A surface built largely from helices poses an awkward problem in recognition. Its backbone hydrogen bonds are mostly spoken for, so a partner has to work with whatever side chains project from it. At the site considered here, on the HopJ type III effector protein, these were a mixture of leucines, alanines and a tyrosine with polar residues and short stretches of loop. The binder was a nanobody of 114 residues. All structures and binding effects described here were computed, and none was measured.

Target sequence: MAQELLAQLQAGTAKFSDVLAYIEARYQHTPTAFQNGAQQNAATENQGSAKVFSFAKLQGLDQAQTLSLFAEHYASVLATPEGTDHQNIRQFMQNGWDGVKFEGQALTEK

Starting nanobody: QVQLVESGGGLVQAEGSLRLSCLVSGDIGFMYVLGWYRQAPGKQREFVARILFTGSITYADSVRGRFTISKDNSKKTLYLQMGSLQPEDTAVYYCRLLAFRSYWGQGTQVTVSS

Residues are numbered sequentially along each chain, without an antibody numbering scheme. In the starting model, the nanobody's CDR1 loop lay against helical residues of the target, including L9, Q10, S68, Y74, A75 and L78. CDR2 met target A75, A79 and P81, while CDR3 reached target Q63, A64, Y74 and L78. A script chose the swaps, each made on the best design so far.

When R50→K was modeled in CDR2, the complex was essentially unaffected. The arginine had rested against target P81, whereas the lysine donated a hydrogen bond to the backbone of target A79. Binder M31 gained contact with target A71, but binder A99 lost its backbone hydrogen bond to target Y74. Gains and losses apparently balanced, and arginine was retained.

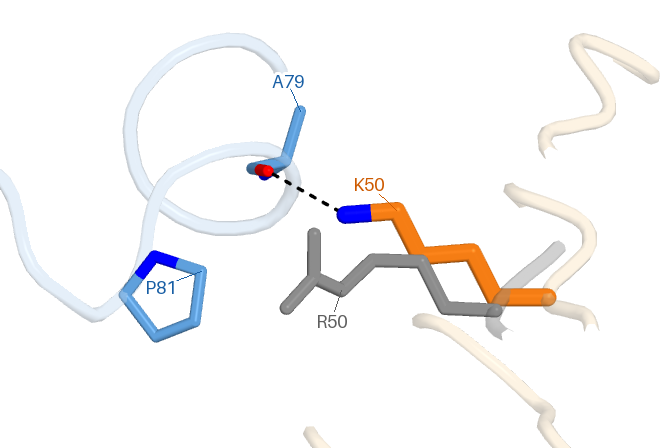
R50→K beside target A79 and P81, with the old side chain in gray, the new one in orange and target residues in blue. These views use one predicted model apiece and draw its polar contacts as dashes; the text counts only contacts that most of the models share.

Predicted engagement of the target by the F30→G variant waned. In CDR1, the phenyl ring had spanned target L9, Q10 and S68. Glycine only grazed Q10, and neighboring binder M31 lost contact with target A75. The missing nonpolar surface was the likely cost, and the swap was dropped.

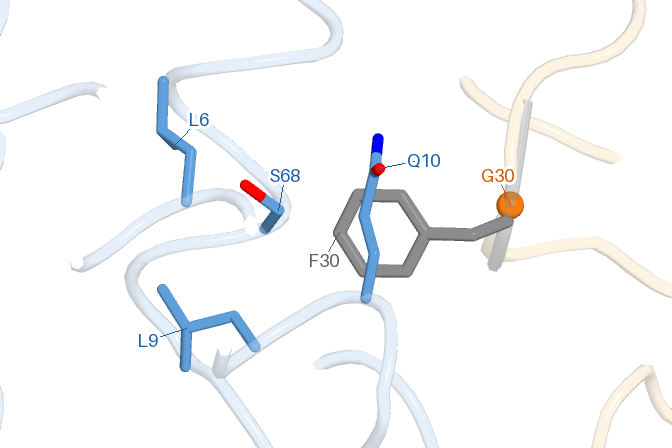
F30→G with target L6, L9, Q10 and S68.

If tested, F30→T would be expected to fall far behind the starting design. The model no longer settled on a reliable binding arrangement. A short, branched alcohol probably could not cover the patch that the ring had covered, although the contacts did not explain why it fared worse than glycine.

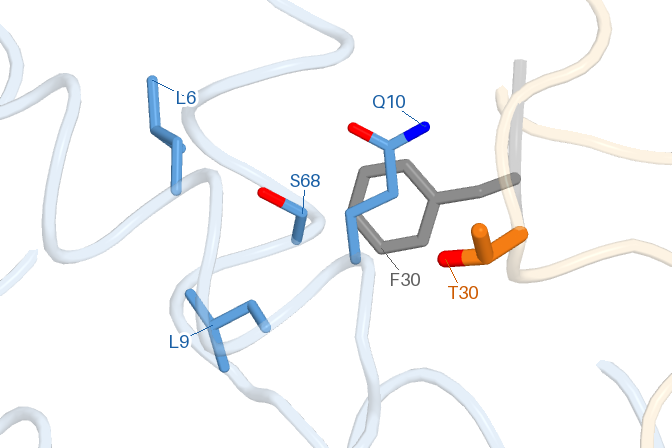
F30→T with target L6, L9, Q10 and S68.

When F30→Q and M31→S were modeled together, the complex was greatly destabilized, and the nanobody's placement became uncertain. Binder M31 had lain against target S68, Y74 and A75, so two adjacent nonpolar contacts had given way to polar groups, which are costly to strip of water. The share of each swap could not be separated, and neither was kept.

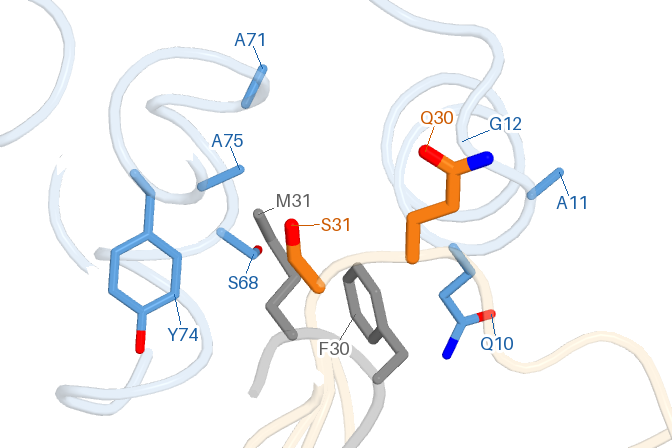
F30→Q and M31→S near target Q10, S68, Y74 and A75.

Computed engagement by the M31→F variant fell sharply, leaving no dependable model of the complex. Nonpolar character alone was evidently insufficient here. Methionine is slender and flexible, and may have followed the surface around target S68, Y74 and A75 in a way that a rigid ring could not. It stayed in place.

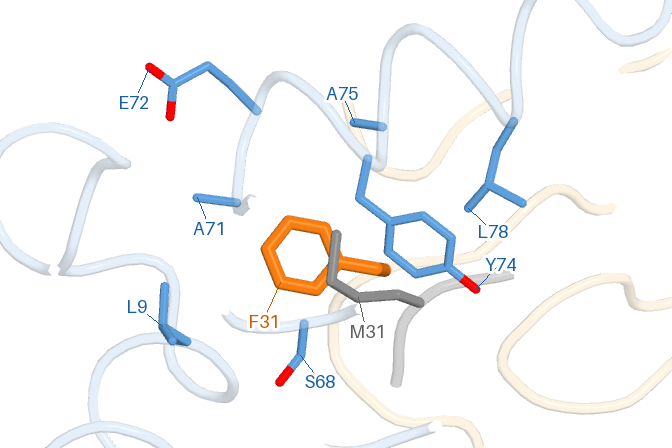
M31→F among target S68, A71, Y74 and A75.

The F53→Y design, altered in CDR2, was predicted to come out ahead of the starting nanobody. Both rings lay on target A75, whose small methyl group lets a flat side chain approach the helix closely. The added hydroxyl made no identified hydrogen bond, so the contacts left the gain unexplained. This became the best design so far.

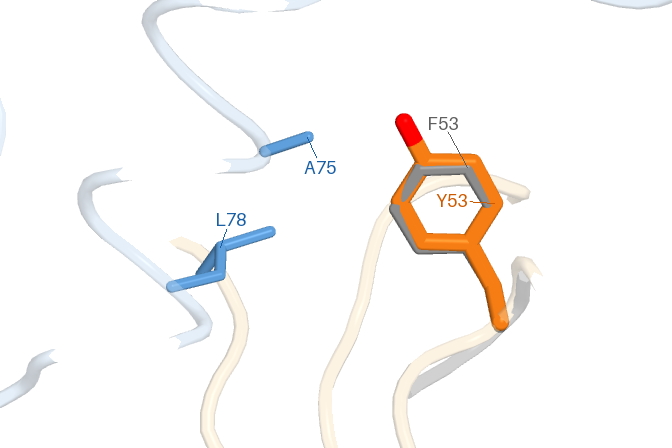
F53→Y beside target A75 and L78.

When Y53→L was modeled on that background, the complex was severely destabilized and had no well-defined geometry. Leucine is hydrophobic, but shorter than tyrosine and branched. Since both phenylalanine and tyrosine had been accommodated over target A75, the loss of a broad, flat face seemed the likely cause. Tyrosine was retained.

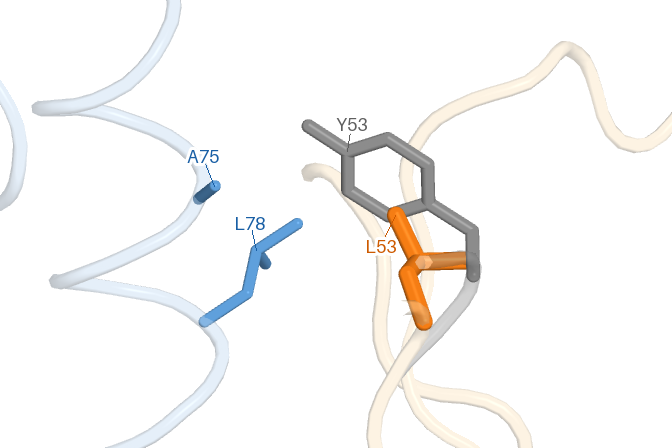
Y53→L beside target A75 and L78.

With the CDR3 pair R96→F and F100→Y, predicted engagement persisted almost unchanged. Binder R96 had only brushed target P81, and its replacement found no lasting partner. Y100 reproduced the contacts of F100, lying against target Q63 and A64 with a backbone hydrogen bond to target Y74. A hydrogen bond appeared between binder Y37 and target E82, but there was no net advantage, and the pair was not adopted.

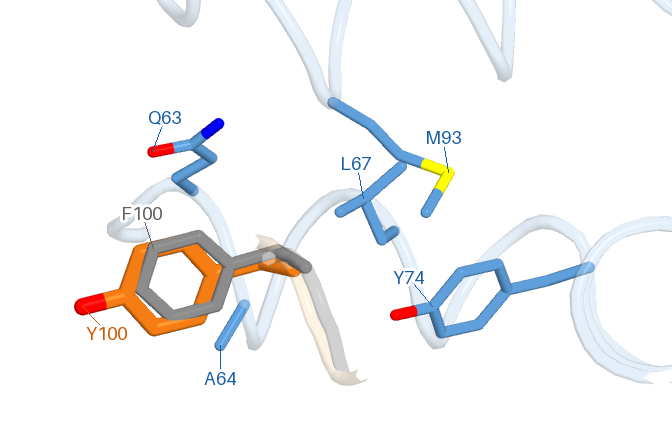
F100→Y near target Q63, A64 and Y74.

In a test, Y53→M should trail the best design so far by a wide margin, according to the prediction. The ring's contact with target A75 gave way to a complex that could not be modeled with any certainty. A flexible nonpolar chain had served no better than a branched one, strengthening the inference that this position needed an aromatic ring.

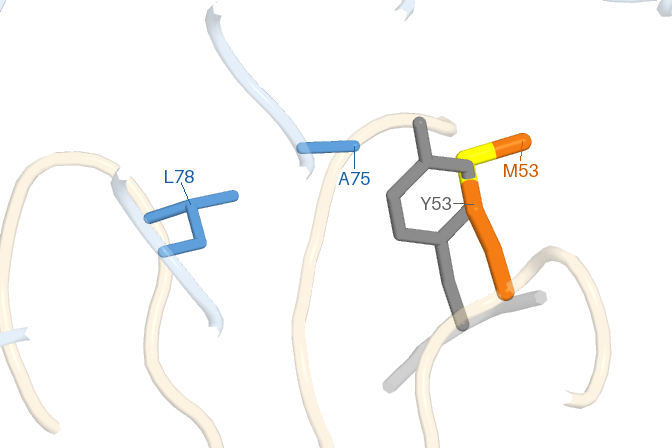
Y53→M beside target A75 and L78.

Modeling M31→N together with A99→F greatly destabilized the complex, and no clear binding mode emerged. In the best design so far, M31 touched target S68, A71 and Y74, and A99 in CDR3 hydrogen-bonded to Y74 through its backbone. A polar amide at the first position or crowding at the second could have disturbed the fit around that tyrosine. Both swaps were discarded.

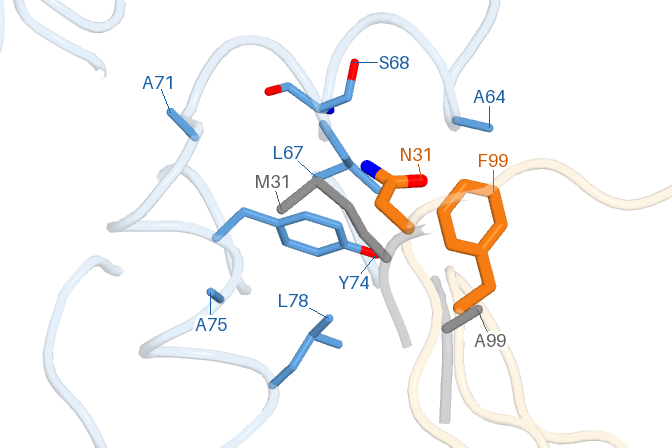
M31→N and A99→F around target S68, A71 and Y74.

Predicted engagement by the variant carrying Y32→Q and F100→W dropped steeply, with the nanobody's position left unresolved. Binder Y32, in CDR1, had made only glancing contact with target L78, while F100 had lain against target Q63 and A64. The indole may have been too bulky, or the tyrosine may have mattered more than its contact suggested. This design could not distinguish the two and was set aside.

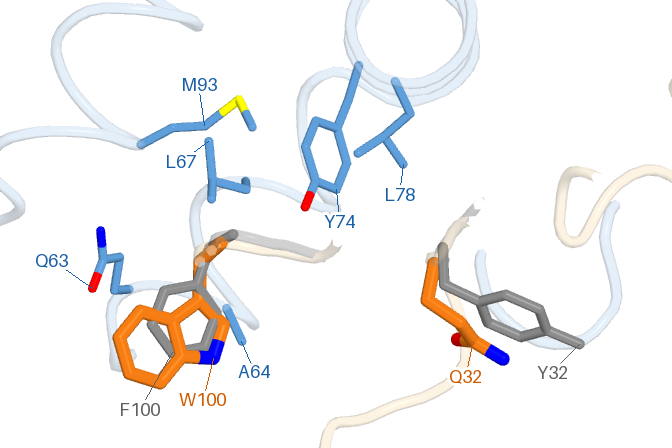
Y32→Q and F100→W near target Q63, A64, Y74 and L78.

The F30→W design was expected to outperform the best design so far. Tryptophan kept the contacts with target L9 and Q10, though not with S68 in this model, and the hydrogen bond from binder Y37 to target E82 appeared again. The larger ring plausibly covered more of the leucine and of the glutamine's methylene groups. The swap was carried forward alongside Y53.

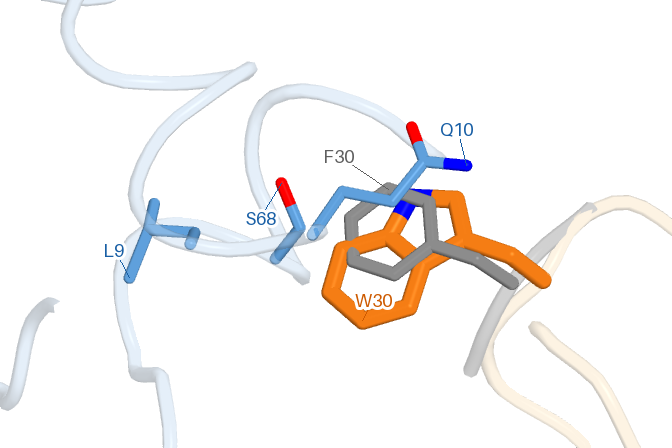
F30→W against target L9, Q10 and S68.

When L98→I and F100→G were modeled together in CDR3, the complex was stabilized. Isoleucine kept the leucine's contacts with target L78 and P81 but gave up M93. Glycine surrendered the ring's contacts with target Q63 and A64 while preserving the backbone hydrogen bond to Y74. Binder Y53 now also reached target L78, and binder A99 lost its bond to Y74. A trimmer loop may have let the nanobody seat itself better, but neither swap could be credited alone. Both entered the best design so far.

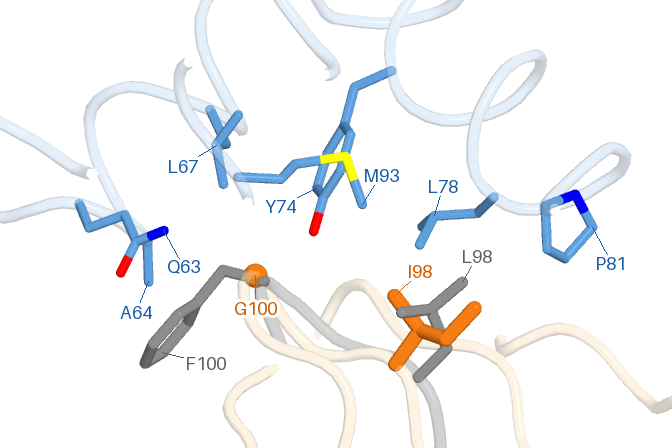
L98→I and F100→G near target Q63, A64, Y74, L78, P81 and M93.

Computed engagement by the W30→E variant waned drastically. The indole, which on this background touched target L9, Q10 and S68, was replaced by a side chain that reached only Q10. A carboxylate is a poor partner for a leucine, and the result fitted the preference for a large ring at this position. Tryptophan remained.

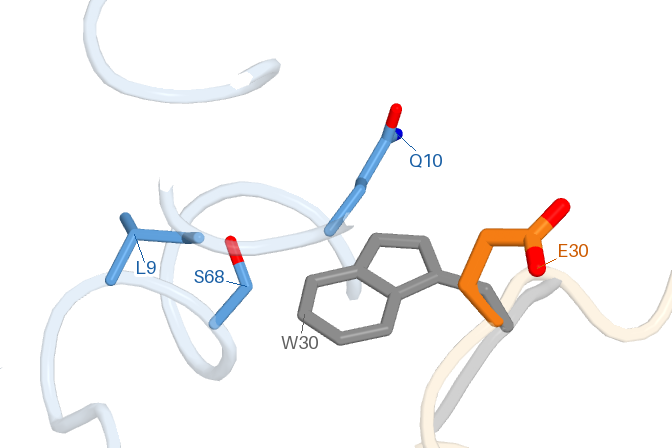
W30→E against target L9, Q10 and S68.

Were V33→M and G100→D tested together, the design would be predicted to fall behind. Methionine in CDR1 touched target L78, as valine had. Aspartate lay against target Q63 and A64, and the backbone hydrogen bond at that position moved from target Y74 to Q63. Elsewhere, binder R50 bonded to the backbone of target A79, binder L52 reached L78, and binder A99 regained its bond to Y74. These extra contacts did not account for the decline, which might have reflected a partly buried charge or the longer side chain at 33. Neither swap was kept.

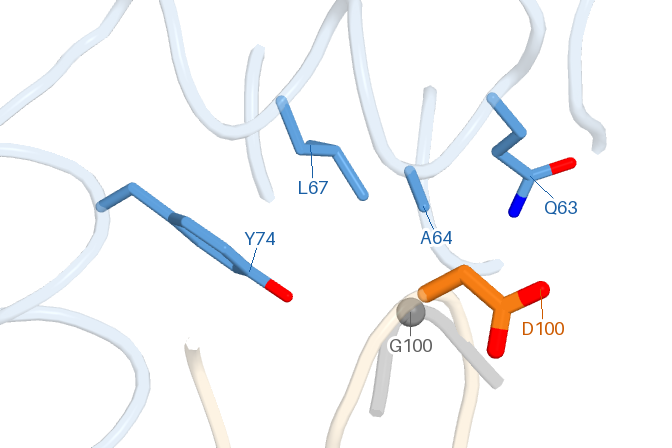
G100→D near target Q63, A64 and Y74.

When L52→V was modeled in CDR2, the complex was strongly destabilized. Valine still touched target A79, just as leucine had, so the contacts gave little explanation. A shorter side chain that branches next to the backbone may have filled the space less snugly, and leucine was retained.

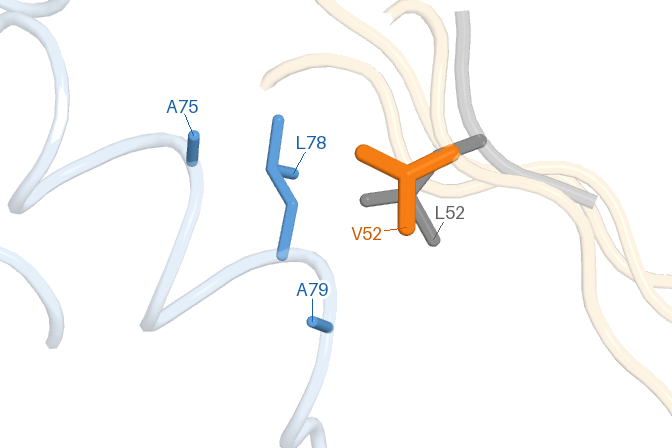
L52→V beside target A75, L78 and A79.

Predicted engagement by the Y32→I variant was much diminished. The tyrosine's faint contact with target L78 disappeared, and binder Y53, in a different loop, lost its contact with target A75. That distant effect suggested that Y32 helped to hold the binding loops in shape. The swap was rejected.

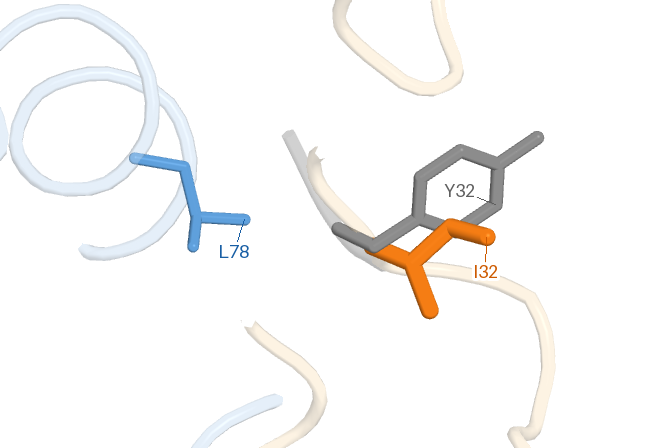
Y32→I near target L78.

The Y32→D design was likewise expected to lag far behind the best design so far. With a small, charged side chain replacing the ring that had skimmed target L78, the model yielded no trustworthy arrangement. Nonpolar and charged substitutes had now both fared badly, consistent with a structural role for the tyrosine, which stayed.

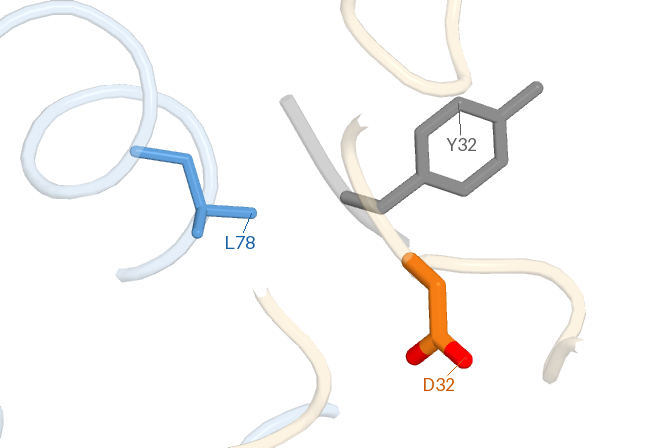
Y32→D near target L78.

When L52→K was modeled, the complex was greatly destabilized. Lysine maintained contact with target A79, but adjacent binder Y53 lost target A75. Taken with the valine result, this suggested that leucine's particular shape mattered, with the lysine's charge perhaps adding a penalty beside a nonpolar surface. Leucine was kept.

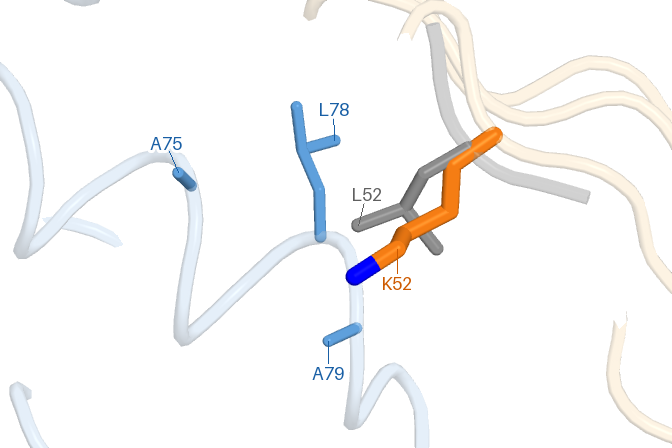
L52→K beside target A75, L78 and A79.

The best design overall combined F30→W, F53→Y, L98→I and F100→G. It was predicted to bind far better than the starting nanobody, and its interface was modeled with confidence.

Final nanobody: QVQLVESGGGLVQAEGSLRLSCLVSGDIGWMYVLGWYRQAPGKQREFVARILYTGSITYADSVRGRFTISKDNSKKTLYLQMGSLQPEDTAVYYCRLIAGRSYWGQGTQVTVSS

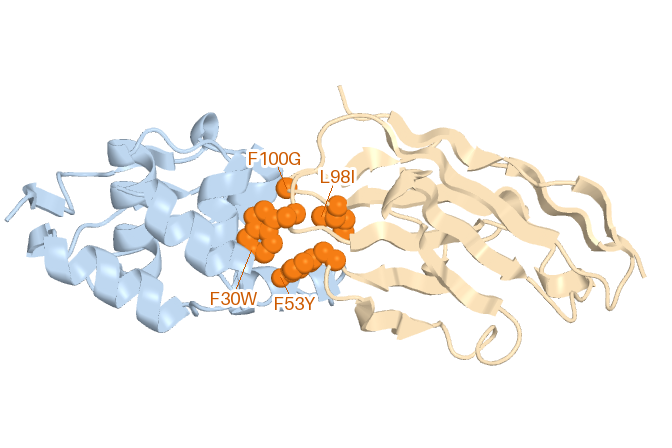
The whole final complex, with the target in pale blue, the binder in pale orange and the side chains that differ from the start as orange spheres.

For this target, the predictions favored aromatic rings at two binder positions: tryptophan at 30, across target L9, Q10 and S68, and tyrosine at 53, over target A75 and L78. Around them they favored closely fitted nonpolar side chains, with M31 against target S68 and Y74, L52 on A79, V33 on L78, and I98 on L78 and P81. Binder Y32 was worth preserving despite its scant direct contact. Position 100 supplied a backbone hydrogen bond to target Y74 and needed no side chain, at least alongside I98. Binder R50 and R96 formed salt bridges with target E82 in the final model, though earlier designs lacking either one had scarcely differed in predicted binding.

The predictions disfavored small or polar residues at 30, aliphatic chains at 53, a phenyl ring at 31, valine or lysine at 52, and loss of the ring at 32. Hydrophobicity alone was a poor guide, and what the models appeared to reward was a side chain of the right shape for each patch.